Tuning a minibinder against a firefly S1 motif protein

The target is an S1 motif domain-containing protein from the firefly Photinus pyralis, and the sequence used here may be just one domain of it. The binding site spans several strands and the loops and helices beside them, with hydrophobic side chains mixed among charged ones. All the structures and binding outcomes that follow are computed, not measured.

Target sequence: MDFNRILNKINAAGIGKERKLLKVHEMEVGKVYEIEKFKSIFNAYGRGIVCELTDHVAFFLPQRMAREINDETITQFNKLKMGVVLKQDIIDEGLPQIQLVPIETND

Starting minibinder, 63 residues long: SFEIKDDEDLFYAVGMFVSMFEFDKIDVKAAFDKYSPKDQERIIQYLKSLEDDTRDLIRELLQ

Folding the sequences together gives this model.
């Protein structure tokens, strides 16, 4: 057992509430992850969009998608039941393909 | 300059670097250089605390 890995895990828990980052390799292809809230954030790179999922999990939208979604669109998305899906790993340059989908309340 | 004020700012910075690296293959070094050395170290330590899949990103940031 790797002592440094254990120590790093303990220290990450000590940062406060357990905010978890959903990374692409942890996603199941075709699974719809329900989004509780979209929010824009701003940092040294500029503007990004965070999808707050269940259980304190956050998914950060690819920047190529984020720049097509302004704050007005976020307001509309937050009125809808939306999900995020990993469609299939695309082999072209190794970039994964992410899609936002509406979740129908009537099936 | 950019400043990481609290744990939420740190989480958002880390999440953005991971996303840019994984989905967009954007050169993250220029953005990382805008942080102070202290905040750069905080970002690196957070990335190290995640699972092993952040090693390539860390290498890119520290080049």

The binder's first helix supplies most of the starting interface. Its F11, Y12, M16 and S19 gather around target F60, while F23 and D24, further along, meet target P62 and its neighbors. Each trial makes a few substitutions in the baseline, the best design so far. Target residues are always labeled as such, and all others belong to the binder.

Trial 1 is D24H+K25L, and in a word, the prediction is worse. D24 forms a salt bridge with target R64 and hydrogen bonds to the backbone of target Q63 and R64. Histidine gives these up and rests against target L95, while position 25 shifts from that leucine to target Q63. Losing a well-placed carboxylate is the likely cost, though the two substitutions are not tested separately. The starting design remains the baseline.

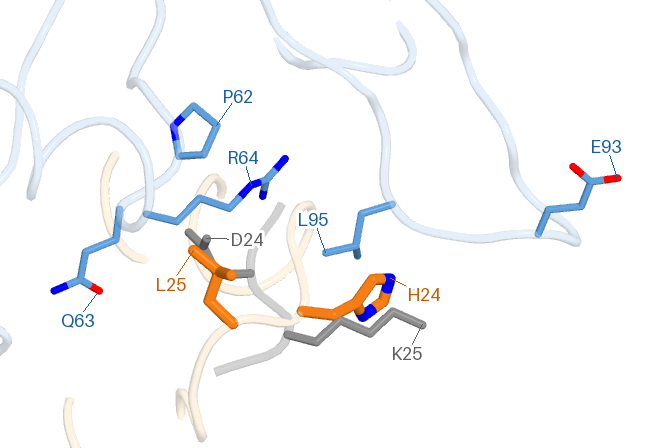
D24H+K25L near target P62, Q63, R64 and L95, with old side chains in gray, new ones in orange and target residues in blue. In every panel, a dashed line is a polar contact in that particular model; only those that persist from model to model count as bonds in the text.

In trial 2's D7Y+G15A variant, predicted recognition of the target is far poorer than in the baseline. Position 7 only grazes the target before and after. The new methyl group at 15 presses on target L21 and F60, while F11 loses contact with target F60 and S19 loses its hydrogen bonds to the backbone of target F60 and L61. Glycine may be what lets the helix sit close enough to make those contacts.

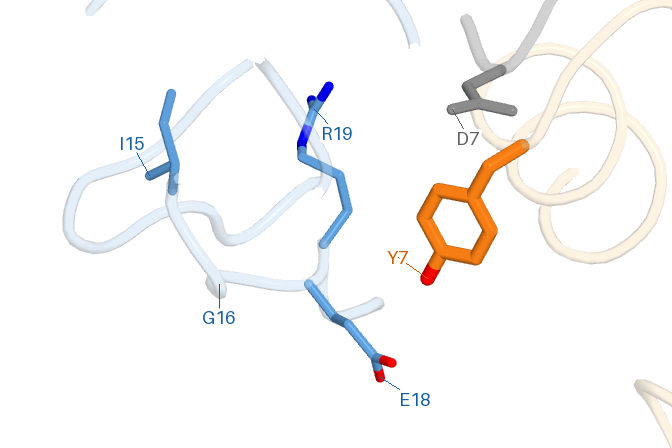
D7Y beside target I15, G16, E18 and R19.

Taken as a set, trial 3's D24F+I26V+K34W appears to strongly disfavor binding in the model. Phenylalanine at 24 still touches target P62 but cannot replace the aspartate's salt bridge or hydrogen bonds. V26 no longer reaches target Q63, and W34 lacks the lysine's hydrogen bond to the backbone of target A44. Suspicion falls on the loss of D24 again, although all three may contribute.

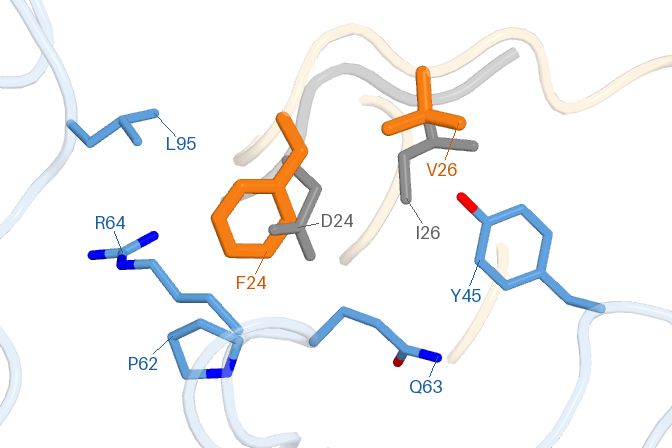
D24F+I26V with target Y45, P62, Q63 and R64.

If trial 4's F2Y+F23Q were made, binding would be expected to improve. Y2 keeps the same contacts with target N43 and A44. Q23 gives up target I98 but still lies against target V24, F59, P62 and P96, and it adds a hydrogen bond to the backbone of target F60. That bond plausibly explains the gain, since even a hydrophobic patch can expose backbone that needs a polar partner. Both substitutions enter the baseline.

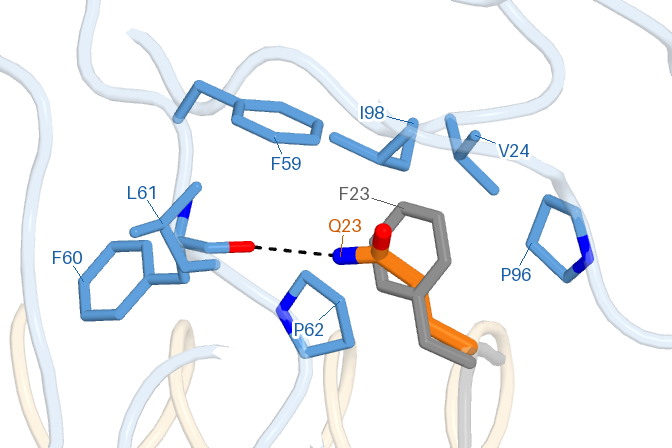
F23Q among target V24, F59, F60, P62, P96 and I98.

What D7N+V18E does to predicted binding in trial 5 is leave it about as is. Position 7 has no lasting contact either way, and E18 lies against target L21 and K23 as valine did. The new charge forms no salt bridge with that lysine, a reminder that nearby opposite charges need not pair. The baseline stays.

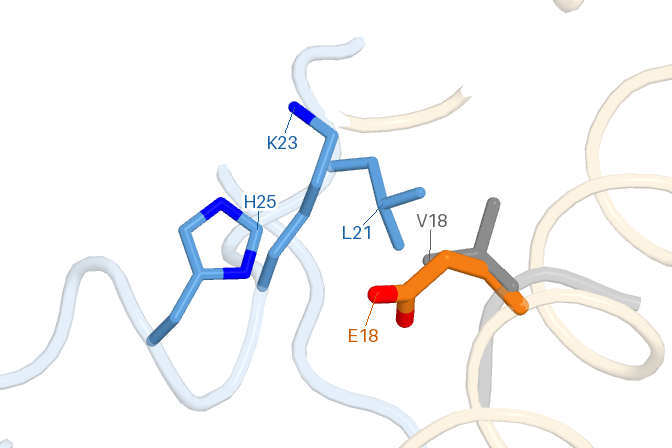
V18E beside target L21, K23 and H25.

Should trial 6's S19R+E22T+T54I be adopted, the target is predicted to be held more weakly. Arginine at 19 stretches along target F60 through Q63 but forfeits the serine's hydrogen bonds to the backbone. T22 loses hydrogen bonds to target V24 and H25. I54 gains contact with target K23, whose salt bridge to D53 disappears. The added packing seems a poor trade for these polar contacts.

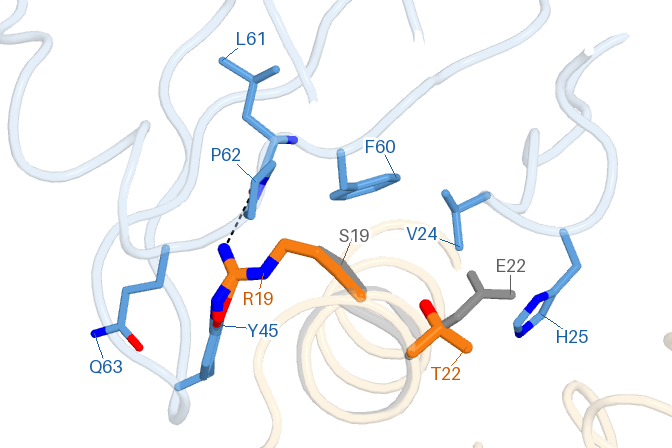
S19R+E22T with target V24, H25 and F60 through Q63.

If I had to sum up trial 7's E22D+Y35R in a word, going by the prediction, it'd be neutral. The shorter D22 touches target H25 but loses the glutamate's hydrogen bonds, and position 35 moves from target A44 to target Y45. Neither substitution is kept. The bonds from 22 look dispensable, which casts more suspicion on S19R in the previous trial.

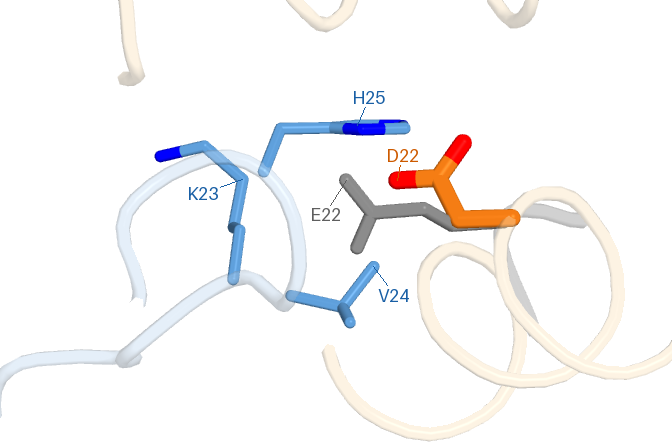
E22D next to target K23, V24 and H25.

In the A13V+K25F variant of trial 8, modeled recognition is about equal to the baseline's. V13 only brushes target N43, as alanine did. F25 keeps contact with target L95 and extends to target G94, but covering more of this loop brings no evident benefit, and the baseline is unchanged.

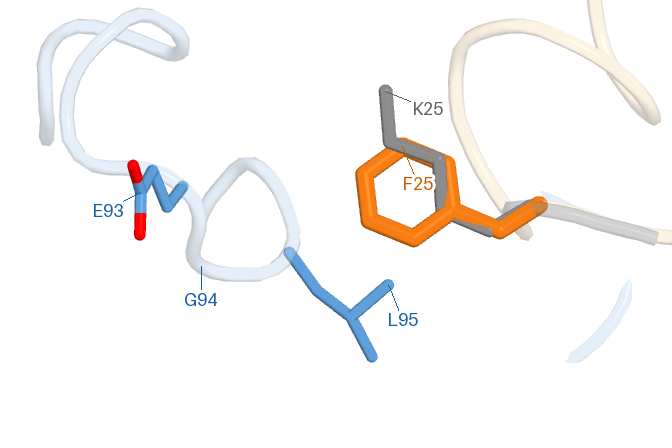
K25F beside target E93, G94 and L95.

Taken together, D9E+Y12I+E22Q in trial 9 appears to favor binding in the model. Position 9 has no steady contact in either form. I12 keeps target I41 and F60 but gives up target V50 and a hydrogen bond to target K39, while Q22 only rests on target H25. Elsewhere, E8 switches its salt bridge from target K39 to target R19. A smaller hydrophobic residue at 12 may let the helix settle better, but the contacts do not clearly explain the gain. All three carry forward.

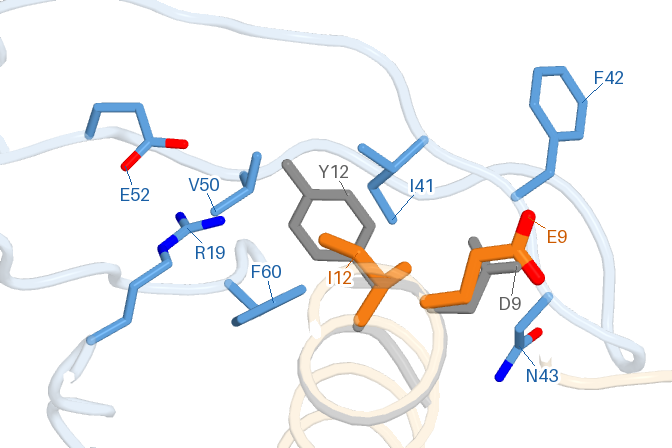
Y12I+D9E with target R19, I41, V50 and F60.

If A30G+Y35F were made, as in trial 10, predicted binding would be improved. Position 30 makes no lasting contact before or after. Without its hydroxyl, the ring at 35 trades packing and a backbone hydrogen bond at target A44 for packing against target Y45. Y2, M16 and F17 also gain contact with that tyrosine, although I26 loses it. This largely aromatic cluster may account for the improvement, and the pair joins the baseline.

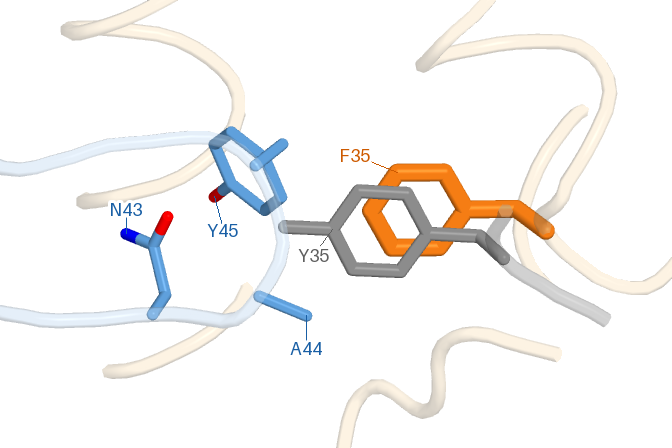
Y35F near target N43, A44 and Y45.

What trial 11's V14Q+D53F does to computed binding is weaken it sharply. F53 still lies against target K23 and H25 but cannot form the aspartate's salt bridge with the lysine. V14 hardly reaches target L21, and Q14 has no steady contact. The lost charge pair is one likely cause, though a polar residue at 14 could also unsettle the binder's own fold.

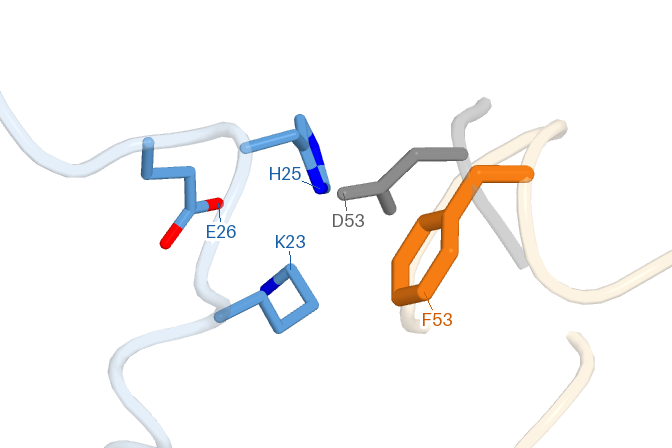
D53F with target K23, H25 and E26.

Should S19V+Q23W be adopted in trial 12, the target is expected to be held much more weakly. Valine touches target F60 but has no hydroxyl to bond with the backbone of target F60 and L61. Tryptophan retains much of the glutamine's packing, yet loses target F59 and the hydrogen bond to target F60. Both changes remove partners from the same stretch of backbone, which probably explains the large drop.

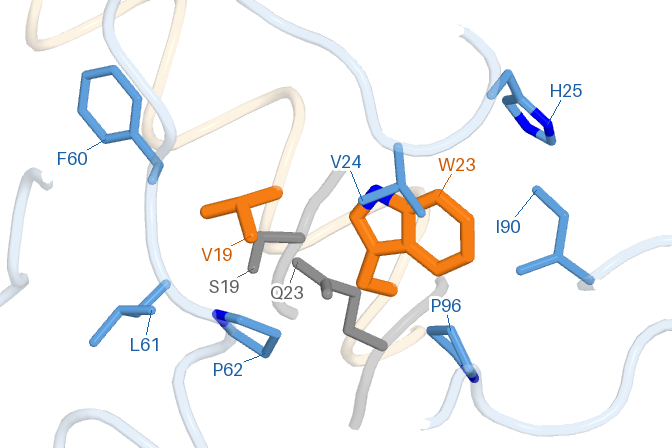
Q23W+S19V among target V24, F60, L61, P62 and P96.

For trial 13's A13L+I26V+E51K, the one-word prediction is worse. L13 merely skims target N43 and Y45, while V26 loses its hold on target Q63. K51 removes a likely repulsion between E51 and target E26, but any benefit is outweighed. M16 also slips off target Y45 and D53 off target H25, so several small packing losses may be adding up.

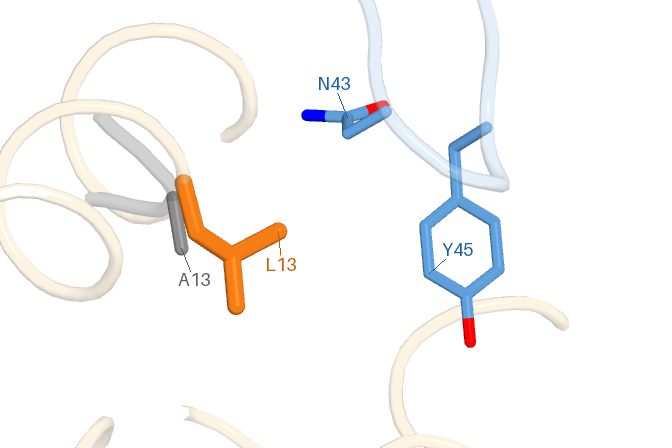
A13L beside target N43 and Y45.

In trial 14's F11L+G15Q+D24P variant, predicted recognition is far poorer than in the baseline. No reliable bound arrangement emerges, so only the old contacts offer clues. F11 spans target R19, K20, L21, A58 and F60, a broad surface for leucine to cover. Glutamine adds bulk at the close approach of G15, and proline removes the D24 carboxylate and may distort the helix. Any of these could be responsible.

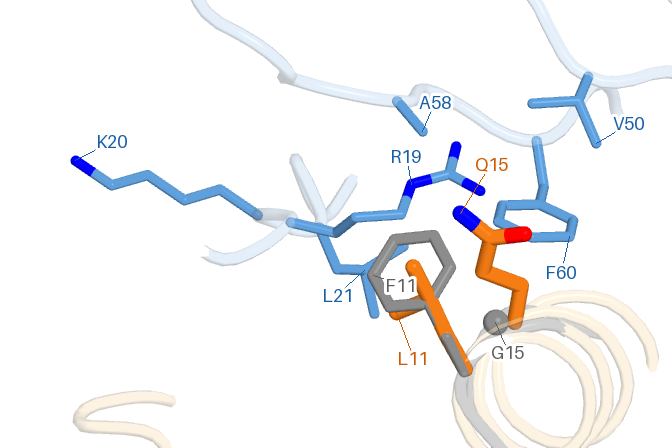
F11L+G15Q, with the variant laid onto the earlier design's pose, near target R19, K20, L21, A58 and F60.

Taken as a whole, trial 15's Y2K+I12L+F35D appears neutral for predicted binding. K2 lets go of target A44 and Y45, while L12 touches target I41 and F60 just as isoleucine does. D35 stays against target Y45 and adds a hydrogen bond to it. The aromatic rings at 2 and 35 thus seem replaceable, although gains and losses could be canceling. The baseline stands.

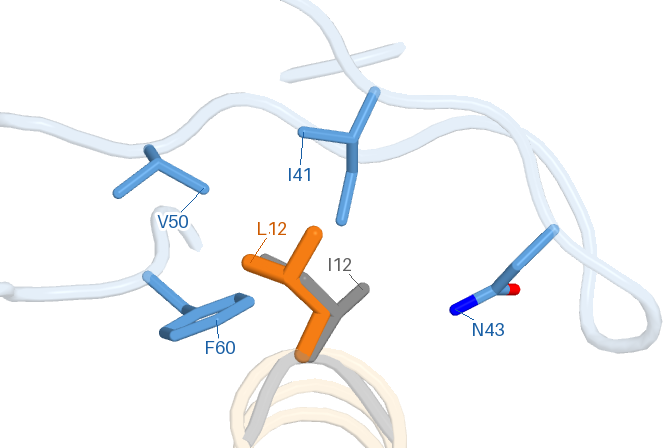
I12L, with the old binder laid onto the new pose, near target I41, N43, V50 and F60.

If trial 16's A13W+L50W+D53R were made, binding would be expected to suffer badly. W13 gains contact with target N43, A44 and Y45, but Y2 and M16 lose that tyrosine, perhaps crowded out. W50 only brushes target K23, where leucine sat against it. R53 abandons target K23 and H25, as might be expected when a lysine's acidic partner turns positive.

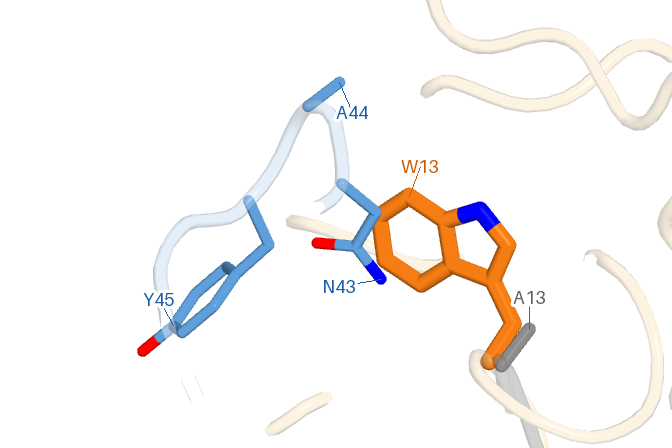
A13W with target N43, A44 and Y45.

What Q22E+D53T does to modeled binding in trial 17 is weaken it. The restored E22 rests on target H25 as glutamine does, without recovering its earlier hydrogen bonds. T53 swaps the salt bridge with target K23 for a hydrogen bond and loses target H25. With the contacts at 22 unchanged, the loss of D53 is the likelier cause.

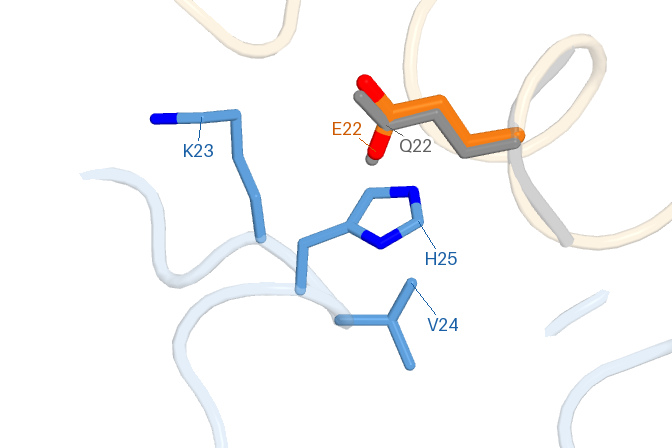
Q22E beside target K23, V24 and H25.

Should trial 18's E8M+Q22Y+L50K be adopted, the target is predicted to be held far more weakly. M8 still touches target R19 but loses the salt bridge, and Y22 stays on target H25. K50 leaves target K23, possibly repelled by its like charge. I12 also loses target F60, and Y2 and F35 lose target Y45, suggesting a disturbance across the interface.

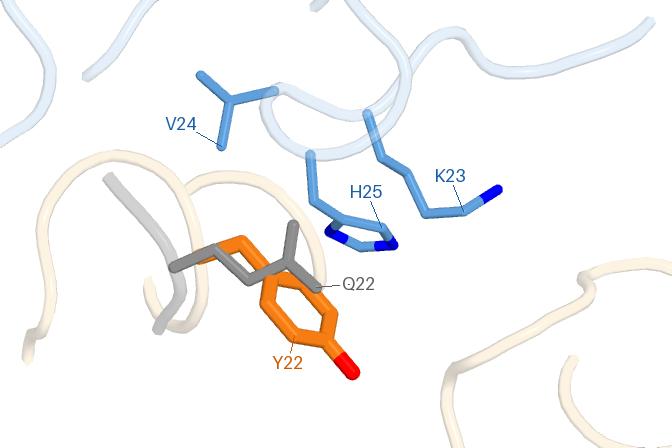
Q22Y next to target K23, V24 and H25.

The best design is therefore the baseline from trial 10, which carries F2Y+D9E+Y12I+E22Q+F23Q+A30G+Y35F. It is predicted to bind far better than the starting design, and its interface is modeled with confidence.

Final sequence: SYEIKDDEELFIAVGMFVSMFQQDKIDVKGAFDKFSPKDQERIIQYLKSLEDDTRDLIRELLQ

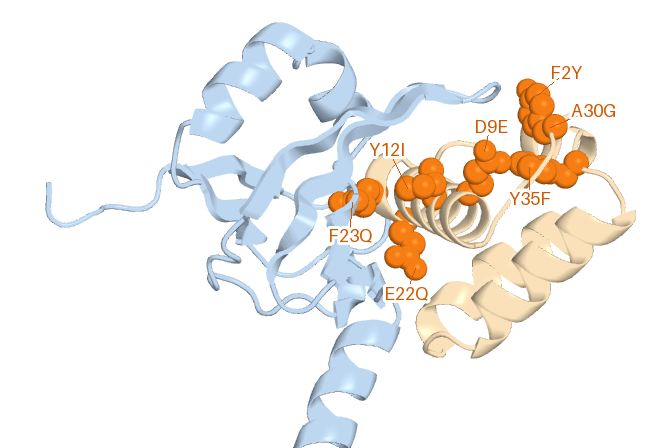
The final complex, with the target in pale blue, the binder in pale orange and side chains that differ from the start as orange spheres.

Because every trial combines substitutions, the lessons for single positions are inferences. The predictions favor a helix with a hydrophobic face over target L21, I41 and F60, made of F11, an aliphatic residue such as isoleucine or leucine at 12, and M16, with glycine at 15 leaving room for a close fit. Further along, they favor polar side chains that bond to the target's backbone: serine at 19 for target F60 and L61, and glutamine at 23 for target F60. Nonpolar packing around target Y45, from M16, F17 and F35, may help too.

Around this core, the predictions favor acidic partners for the target's basic residues, pairing D24 with target R64, D53 with target K23 and, less certainly, E8 with target R19. Positions 2, 18, 22, 25 and 35 tolerate some variety. The changes to avoid are those that recur in designs predicted to bind more weakly: removing those acids, enlarging G15, replacing S19, shortening I26 to valine, or exchanging L50 for a bulky or positive residue.